# Fitting a minibinder to the helices of a bacterial chemoreceptor

A helical protein surface poses an awkward chemical problem. Greasy side chains lie a turn away from polar and charged ones, so a binder must cover the former without stranding the latter away from water. Here that surface belonged to a methyl-accepting chemotaxis protein from Pseudomonas aeruginosa, and the binder was a 67-residue minibinder with two helices.

Target sequence: PSLDSLQPHVQSIASVLGLIRYIADQTNLLALNSDIDSASAGYAGRGVAVVADEVRALASRTQQSTQEIQGMIDRLQQGTNAAVYAMRRSCEADEGTSIQANQAGDSLDAIAQLIATINAMNAQIASDAEEQTA

Starting binder: MSIEEILKMILEIVDEMIEALDKQIKTPINAKIVTPSLYGLADKREMLKEIKKEVEKLLKEEEENNN

Computed backbone of the complex, before any changes:
């Protein structure tokens, strides 16, 4: 359950990063237009141009930073998926005490594969059994 | 790096963007003239504030899960 709930949080973060990146791109364009609008209206304040340049620079760094964070999230997602896969294989190995679920027919094919694994593991603990679930 | 650390980095980015937009919106020239570009900047600032709330919610949930 906790590993399954982790994946929705990662997707939520990815969505937030996408929105931030979109807003950064739009902010960059709007800051440029704000400079143009001010010049067109006849205002020549140096403070306006400097602030607009600072907003555009920040928007650009934000786009780069969100890409870097997205990479970190992608690596975390890959690690989470690998951990879920490993847990499923471990559960299947531990449950090699034959699968009594309503899926017994499908489990018999998985049990043939699990029996080889369980024989290697039974020297350690006699309780392990696992079956592969599609 | 943990999800909590990632969320804190995102929150810092959002805060910096909000502060920069506040600065742009509040310059003396923009206080006198409402332009289409200024209106767009104010809209993006409000969107960032909503994003900040969502990030803060996710961070609080992560801190509770880690404690």
């Amino acid at each position: 359950p906790s590993l399954d709930s982790l994946q929705p949080h990662v997707q939520s973060i990815a969505s937030v990063l996408g929105l931030i990146r979109y807003i950064a791109d739009q902010t960059n364009l709007l800051a440029l237009n704000s400079d143009i609008d001010s010049a067109s209206a006849g205002y020549a304040g140096r403070g306006v141009a400097v602030v607009a340049d600072e907003v555009r620079a920040l928007a650009s760094r934000t786009q780069q930073s969100t890409q870097e964070i997205q990479g970190m999230i992608d690596r975390l997602q890959q690690g989470t998926n690998a951990a879920v896969y490993a847990m499923r294989r471990s559960c299947e190995a531990d449950e090699g005490t034959s699968i009594q679920a309503n899926q017994a027919g499908d489990s018999l094919d998985a049990i043939a594969q699990l029996i080889a694994t369980i024989n290697a593991m039974n020297a350690q603990i006699a309780s392990d059994a696992e079956e592969q679930t599609a | 790096m943990s999800i909590e650390e990632i969320l804190k980095m995102i929150l810092e980015i959002v805060d910096e963007m909000i502060e920069a937009l506040d600065k742009q919106i509040k310059t003396p020239i923009n206080a006198k003239i409402v332009t289409p570009s200024l209106y767009g900047l104010a809209d993006k600032r409000e969107m960032l504030k909503e994003i900040k709330k969502e990030v803060e919610k996710l961070l609080k949930e992560e801190e509770e899960n880690n404690n």

All structures and outcomes here were computed, and none was measured. Each variant was built on and compared with the best design so far, called the template. Changes always refer to the binder.

## 1. P36E

Binder P36, early in the second helix, only grazed target D37. With P36E, predicted affinity fell, and the model could not place the binder reliably. Glutamate may have been repelled by the aspartate, or the proline may have helped shape the helix start.

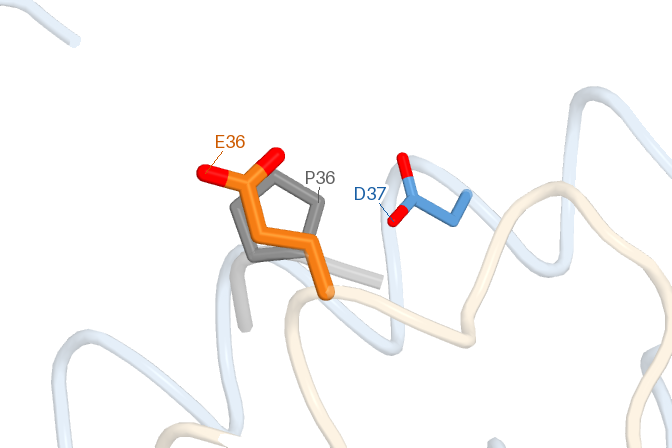
P36E beside target D37, with the old side chain gray, the new one orange and target residues blue, as in all close-ups. Dashes in these pictures mark polar contacts in a single prediction; the text counts only contacts that most of the models share.

## 2. L48R

Binder L48 rested against target I23. Once L48R was introduced, the design became a weaker predicted binder, with no dependable pose. A charged group was probably a poor partner for that hydrocarbon side chain.

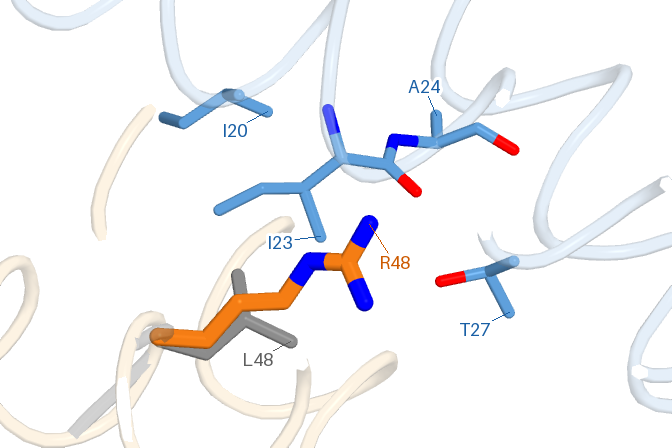
L48R overlaid on the template's pose, with target I20, I23, A24 and T27.

## 3. M47F

Binder M47 also leaned on target I23. The modelled outcome of M47F was a loss, and the docking became uncertain. Both residues are hydrophobic, so shape was the likelier problem: methionine can bend where a ring cannot.

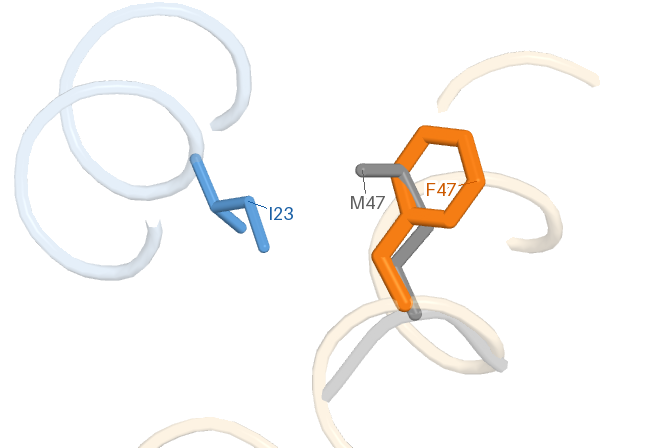
M47F overlaid on the template's pose, with target I23.

## 4. G40V

Binder G40 brushed target L30. G40V pushed predicted binding downward and left no trustworthy arrangement of the chains. There may have been too little room for a branched side chain.

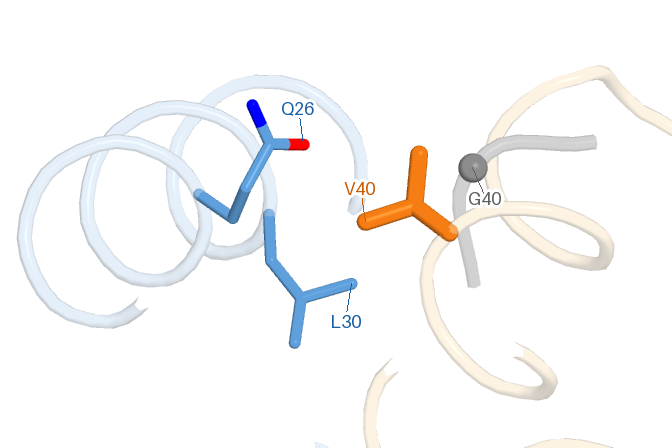
G40V near target Q26 and L30.

## 5. I6T

Binder I6 lightly touched target I69, M72 and I73. Carrying I6T, the binder was expected to lose affinity, and its position was unresolved. Threonine's smaller, more polar side chain plausibly suited this oily patch less well.

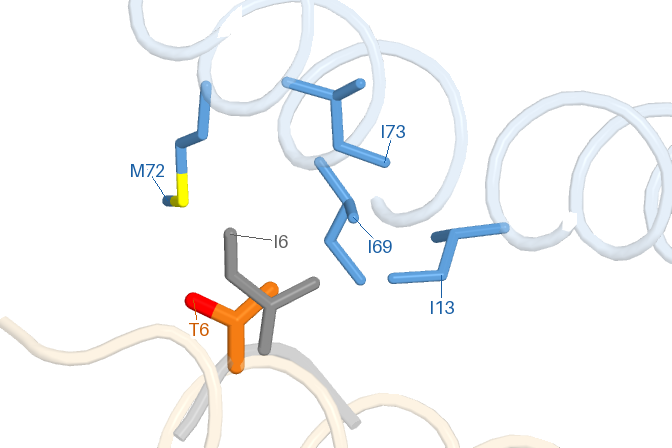
I6T overlaid on the template's pose, with target I13, I69, M72 and I73.

## 6. I6Y/L7K

Beside binder I6 and its light contacts, L7 lay against target I13. I6Y/L7K made a weaker predicted binder that found no convincing pose. A bulky ring or a charge could each have disturbed the hydrophobic packing, and the pairing could not separate them.

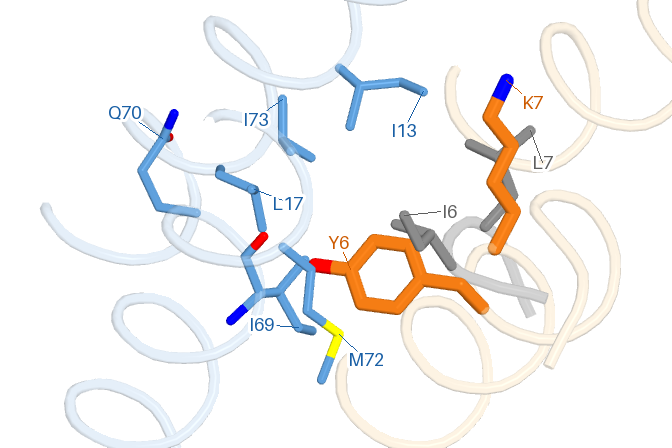
I6Y/L7K overlaid on the template's pose, with target I13, L17, I69, M72 and I73.

## 7. A20M/K44R

Binder A20 skimmed target V55 and L58, while binder K44 lay across target I23, Q26 and L30. The computed result of A20M/K44R was a loss, with no reliable complex. Both side chains grew, so crowding at either was possible.

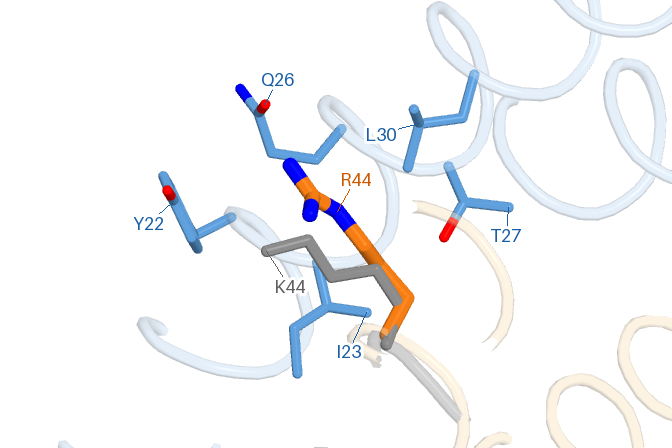
K44R overlaid on the template's pose, with target I23, Q26, T27 and L30.

## 8. A20Y

A20Y alone replaced the binder alanine near target V55 and L58. It drove predicted binding down and left the pose in doubt. Together with the methionine variant, this suggested that position 20 had little spare room.

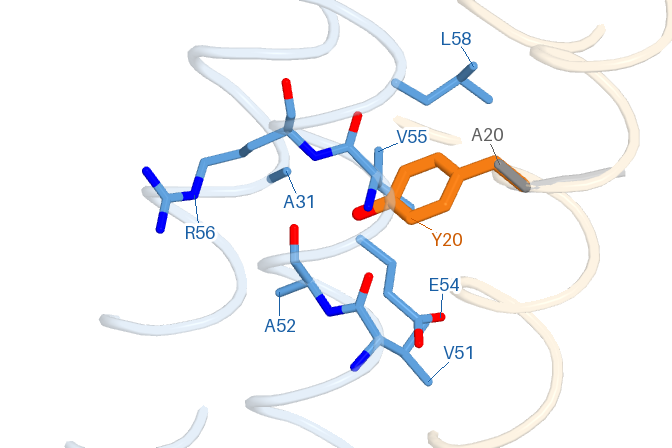
A20Y overlaid on the template's pose, with target V51, E54, V55 and L58.

## 9. I29P/S37P

Binder I29 contacted target Y43 and V48. Binder S37 sat against target N33 and S34 and hydrogen-bonded to target D37. With I29P/S37P, modelled affinity dropped and no clear binding mode emerged. Proline cannot donate a hydrogen bond and can distort helices, so either change might have been responsible.

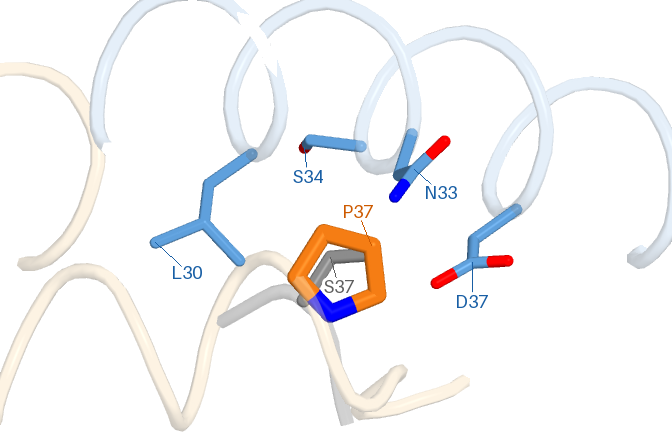
S37P overlaid on the template's pose, with target L30, N33, S34 and D37.

## 10. E62I

Binder E62 hydrogen-bonded to target H9. Once E62I was in place, the design was predicted to bind more weakly, and could not be docked with confidence. Isoleucine's inability to make that bond was one possible cause.

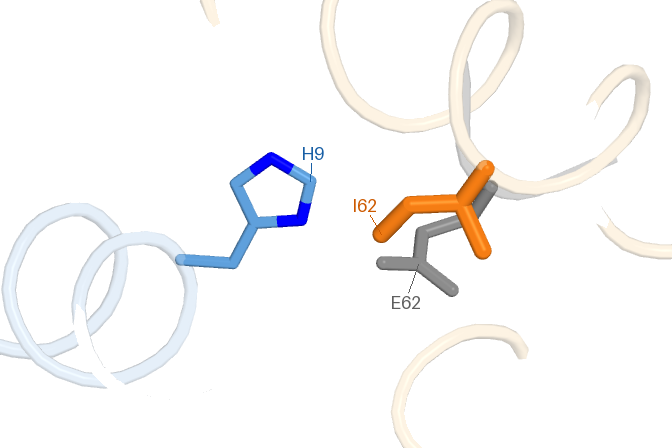
E62I beside target H9.

## 11. K44N

K44N shortened the binder lysine that spanned target I23, Q26 and L30. The predicted outcome was an improvement, and this variant became the template.

N44 kept the contact with target I23 and hydrogen-bonded to target T27, while binder S37 gained a bond to the backbone of target S34. A short, neutral amide apparently matched the threonine hydroxyl better than a long, charged side chain did.

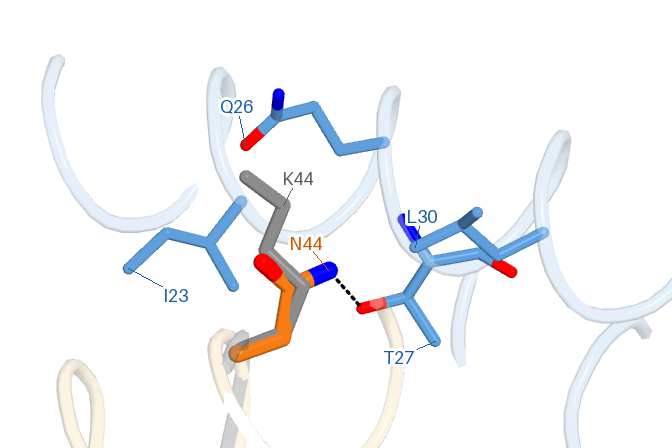
K44N, with the old binder overlaid on the new pose, near target I23, Q26, T27 and L30.

## 12. N65E

Binder N65 just reached target H9. N65E left predicted binding about level, so the template stayed. The glutamate merely brushed target S5 and H9, probably too peripheral a position to matter much.

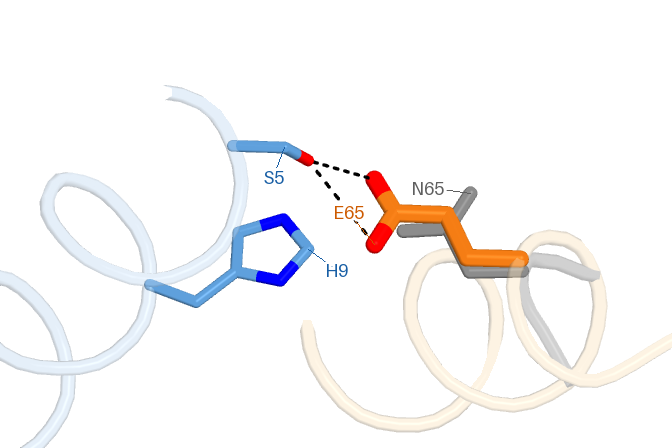
N65E, with the old binder overlaid on the new pose, near target S5 and H9.

## 13. K23H

Binder K23 formed a salt bridge with target E54. With K23H, expected affinity held roughly steady, and the change was not kept.

H23 lay on target V51 without the bridge. Binder P28 and I33 gained contacts while I3, M17 and I29 lost some. The bridge was either worth little or offset by this reshuffling.

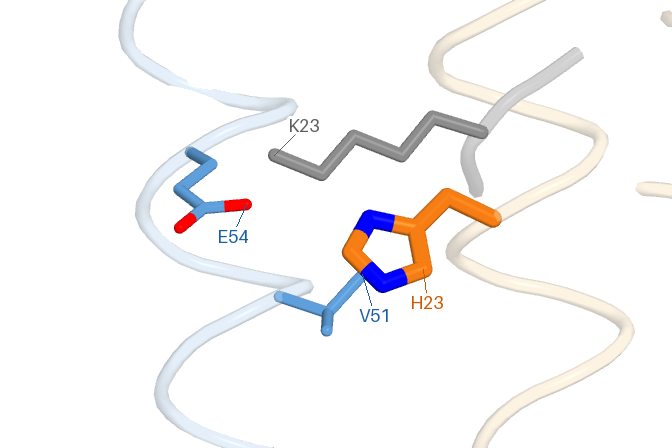
K23H beside target V51 and E54.

## 14. L48I/E54L

Binder L48 touched target I23, and binder E54 had no consistent partner. After L48I/E54L, the design was predicted to be neither appreciably tighter nor weaker, and the template stood.

I48 preserved the contact with target I23, and L54 reached target V16 and I111. Contacts came and went elsewhere too, including the loss of binder M17 against target L58, so gains and losses may have cancelled.

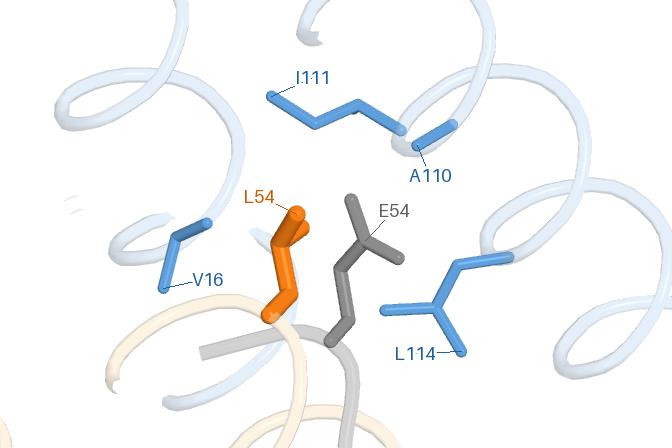
E54L near target V16, A110, I111 and L114.

## 15. E54D/L58M

Binder E54 was still unpartnered, and binder L58 rested on target S12. The computed effect of E54D/L58M was an improvement, and both changes entered the template.

D54 found no partner either, but M58 spread over target H9, S12 and I13. Methionine's flexible reach was a plausible explanation, though it was not tested alone. The gain came despite binder M17 losing target L58 and binder S37 losing its backbone bond to target S34.

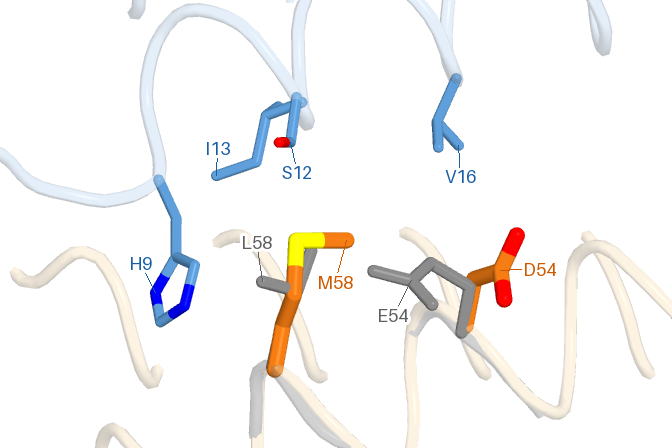
E54D/L58M, with the old binder overlaid on the new pose, near target H9, S12, I13 and V16.

## 16. Q24L

In the template, binder Q24 lay against target V51 and V55. Q24L pushed predicted binding sharply upward and was carried forward.

L24 nestled among target A31, V51, A52 and V55. Binder M17 also moved off target I23 and onto target T27 and L58. Glutamine had made hydrogen bonds in the starting design, but these no longer appeared in the template. Leucine probably filled this nonpolar pocket without the cost of burying an amide.

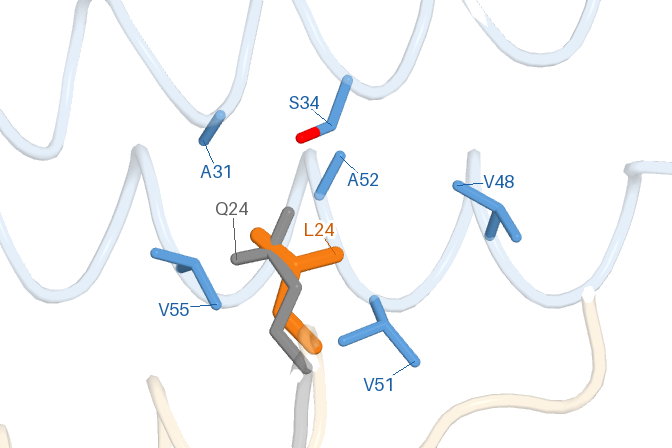
Q24L among target A31, S34, V48, V51, A52 and V55.

## 17. S37H/M58Q

Binder S37 by now only skirted target L30, N33, S34 and D37, while binder M58 lay on target H9 and S12. With S37H/M58Q, predicted affinity fell steeply, and the template was retained.

H37 contacted target N33 and S34 and hydrogen-bonded to target D37, and Q58 bonded to target S12. However, the pose shifted, and binder I13, T27 and T35 lost packing. Histidine's bulk or glutamine's polarity may have unseated the binder, a cost the new bonds evidently did not cover.

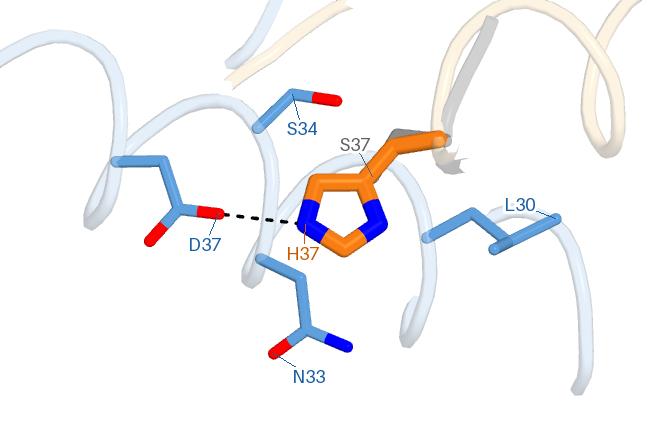
S37H, with the old binder overlaid on the new pose, near target L30, N33, S34 and D37.

## 18. P28M/D54I

Neither P28 nor D54 of the binder had a lasting target contact. Once P28M/D54I was introduced, the design became a tighter predicted binder and the new template.

M28 settled on target S34 and V48, and I54 on target A110 and I111. Binder A31 and I33 gained contacts as well, while I6 and T27 lost some. Added hydrophobic coverage likely helped, but neither change could claim the credit, especially as leucine at 54 had brought no net gain in an earlier pairing.

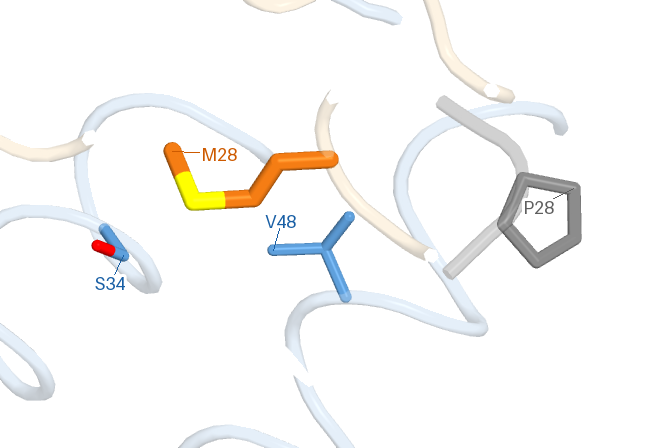
P28M, with the old binder overlaid on the new pose, near target S34 and V48.

## 19. L41V/D43E

Binder L41 touched target L30, and binder D43 touched target M121. The modelled outcome of L41V/D43E was essentially no change, so it was not adopted.

V41 only grazed target L30 and S34, E43 had no regular partner, and binder M47 lost target L114 and M121. Binder T27 regained target V51, but the contacts did not clearly explain the tie.

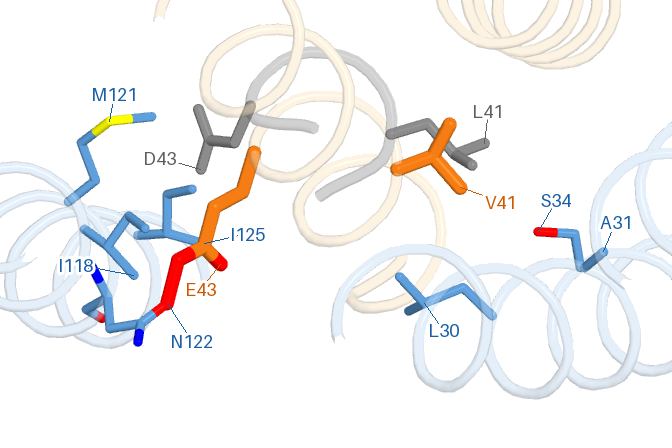
L41V/D43E near target L30, S34, I118, M121 and I125.

## What this target wants

The best design was variant 18, carrying Q24L/P28M/K44N/E54I/L58M relative to the start. It was predicted to bind far better than the starting design, with a confidently modelled interface.

Final binder: MSIEEILKMILEIVDEMIEALDKLIKTMINAKIVTPSLYGLADNREMLKEIKKIVEKMLKEEEENNN

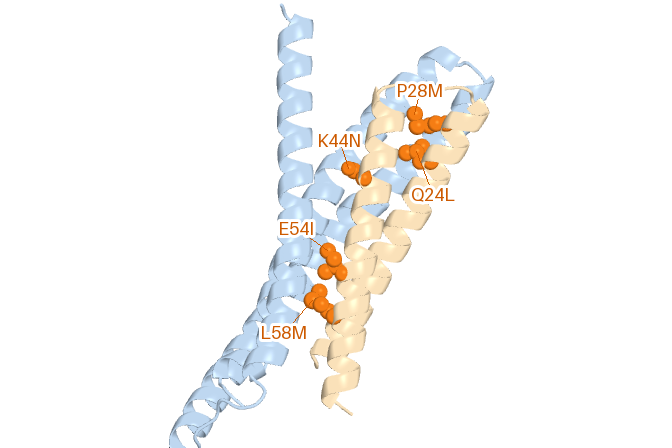
The final complex, with the target pale blue, the binder pale orange and side chains that differ from the start as orange spheres.

The predictions favored aliphatic side chains along both binder helices. On the first, I3, I6, L7, M9 and I10 covered the patch around target I13, L17, I69 and M72, and binder I13, V14 and M17 continued the stripe. Leucine at 24, against target A31, V51, A52 and V55, gave the largest predicted gain from a single change. On the second helix, M47, L48 and I51 covered target L19, I20 and I23. M28, I54 and M58 extended the interface, though each arrived in a pair.

Polar residues were favored where they had a matching partner, most clearly binder N44 with target T27. Binder S37 bonded to target D37, and a glutamate near the binder's end bonded to target H9 (E62 at first, E61 in the final model). Binder positions 23, 41, 43 and 65 tolerated the changes tried.

The predictions argued against bulk at binder positions 20 and 40, an aromatic ring at 47, charge at 48, and the replacements tried at 6, 36 and 62. They also disfavored the pairs that put proline or histidine at 37, lysine at 7, arginine at 44, proline at 29 or glutamine at 58, although the individual blame remained unresolved.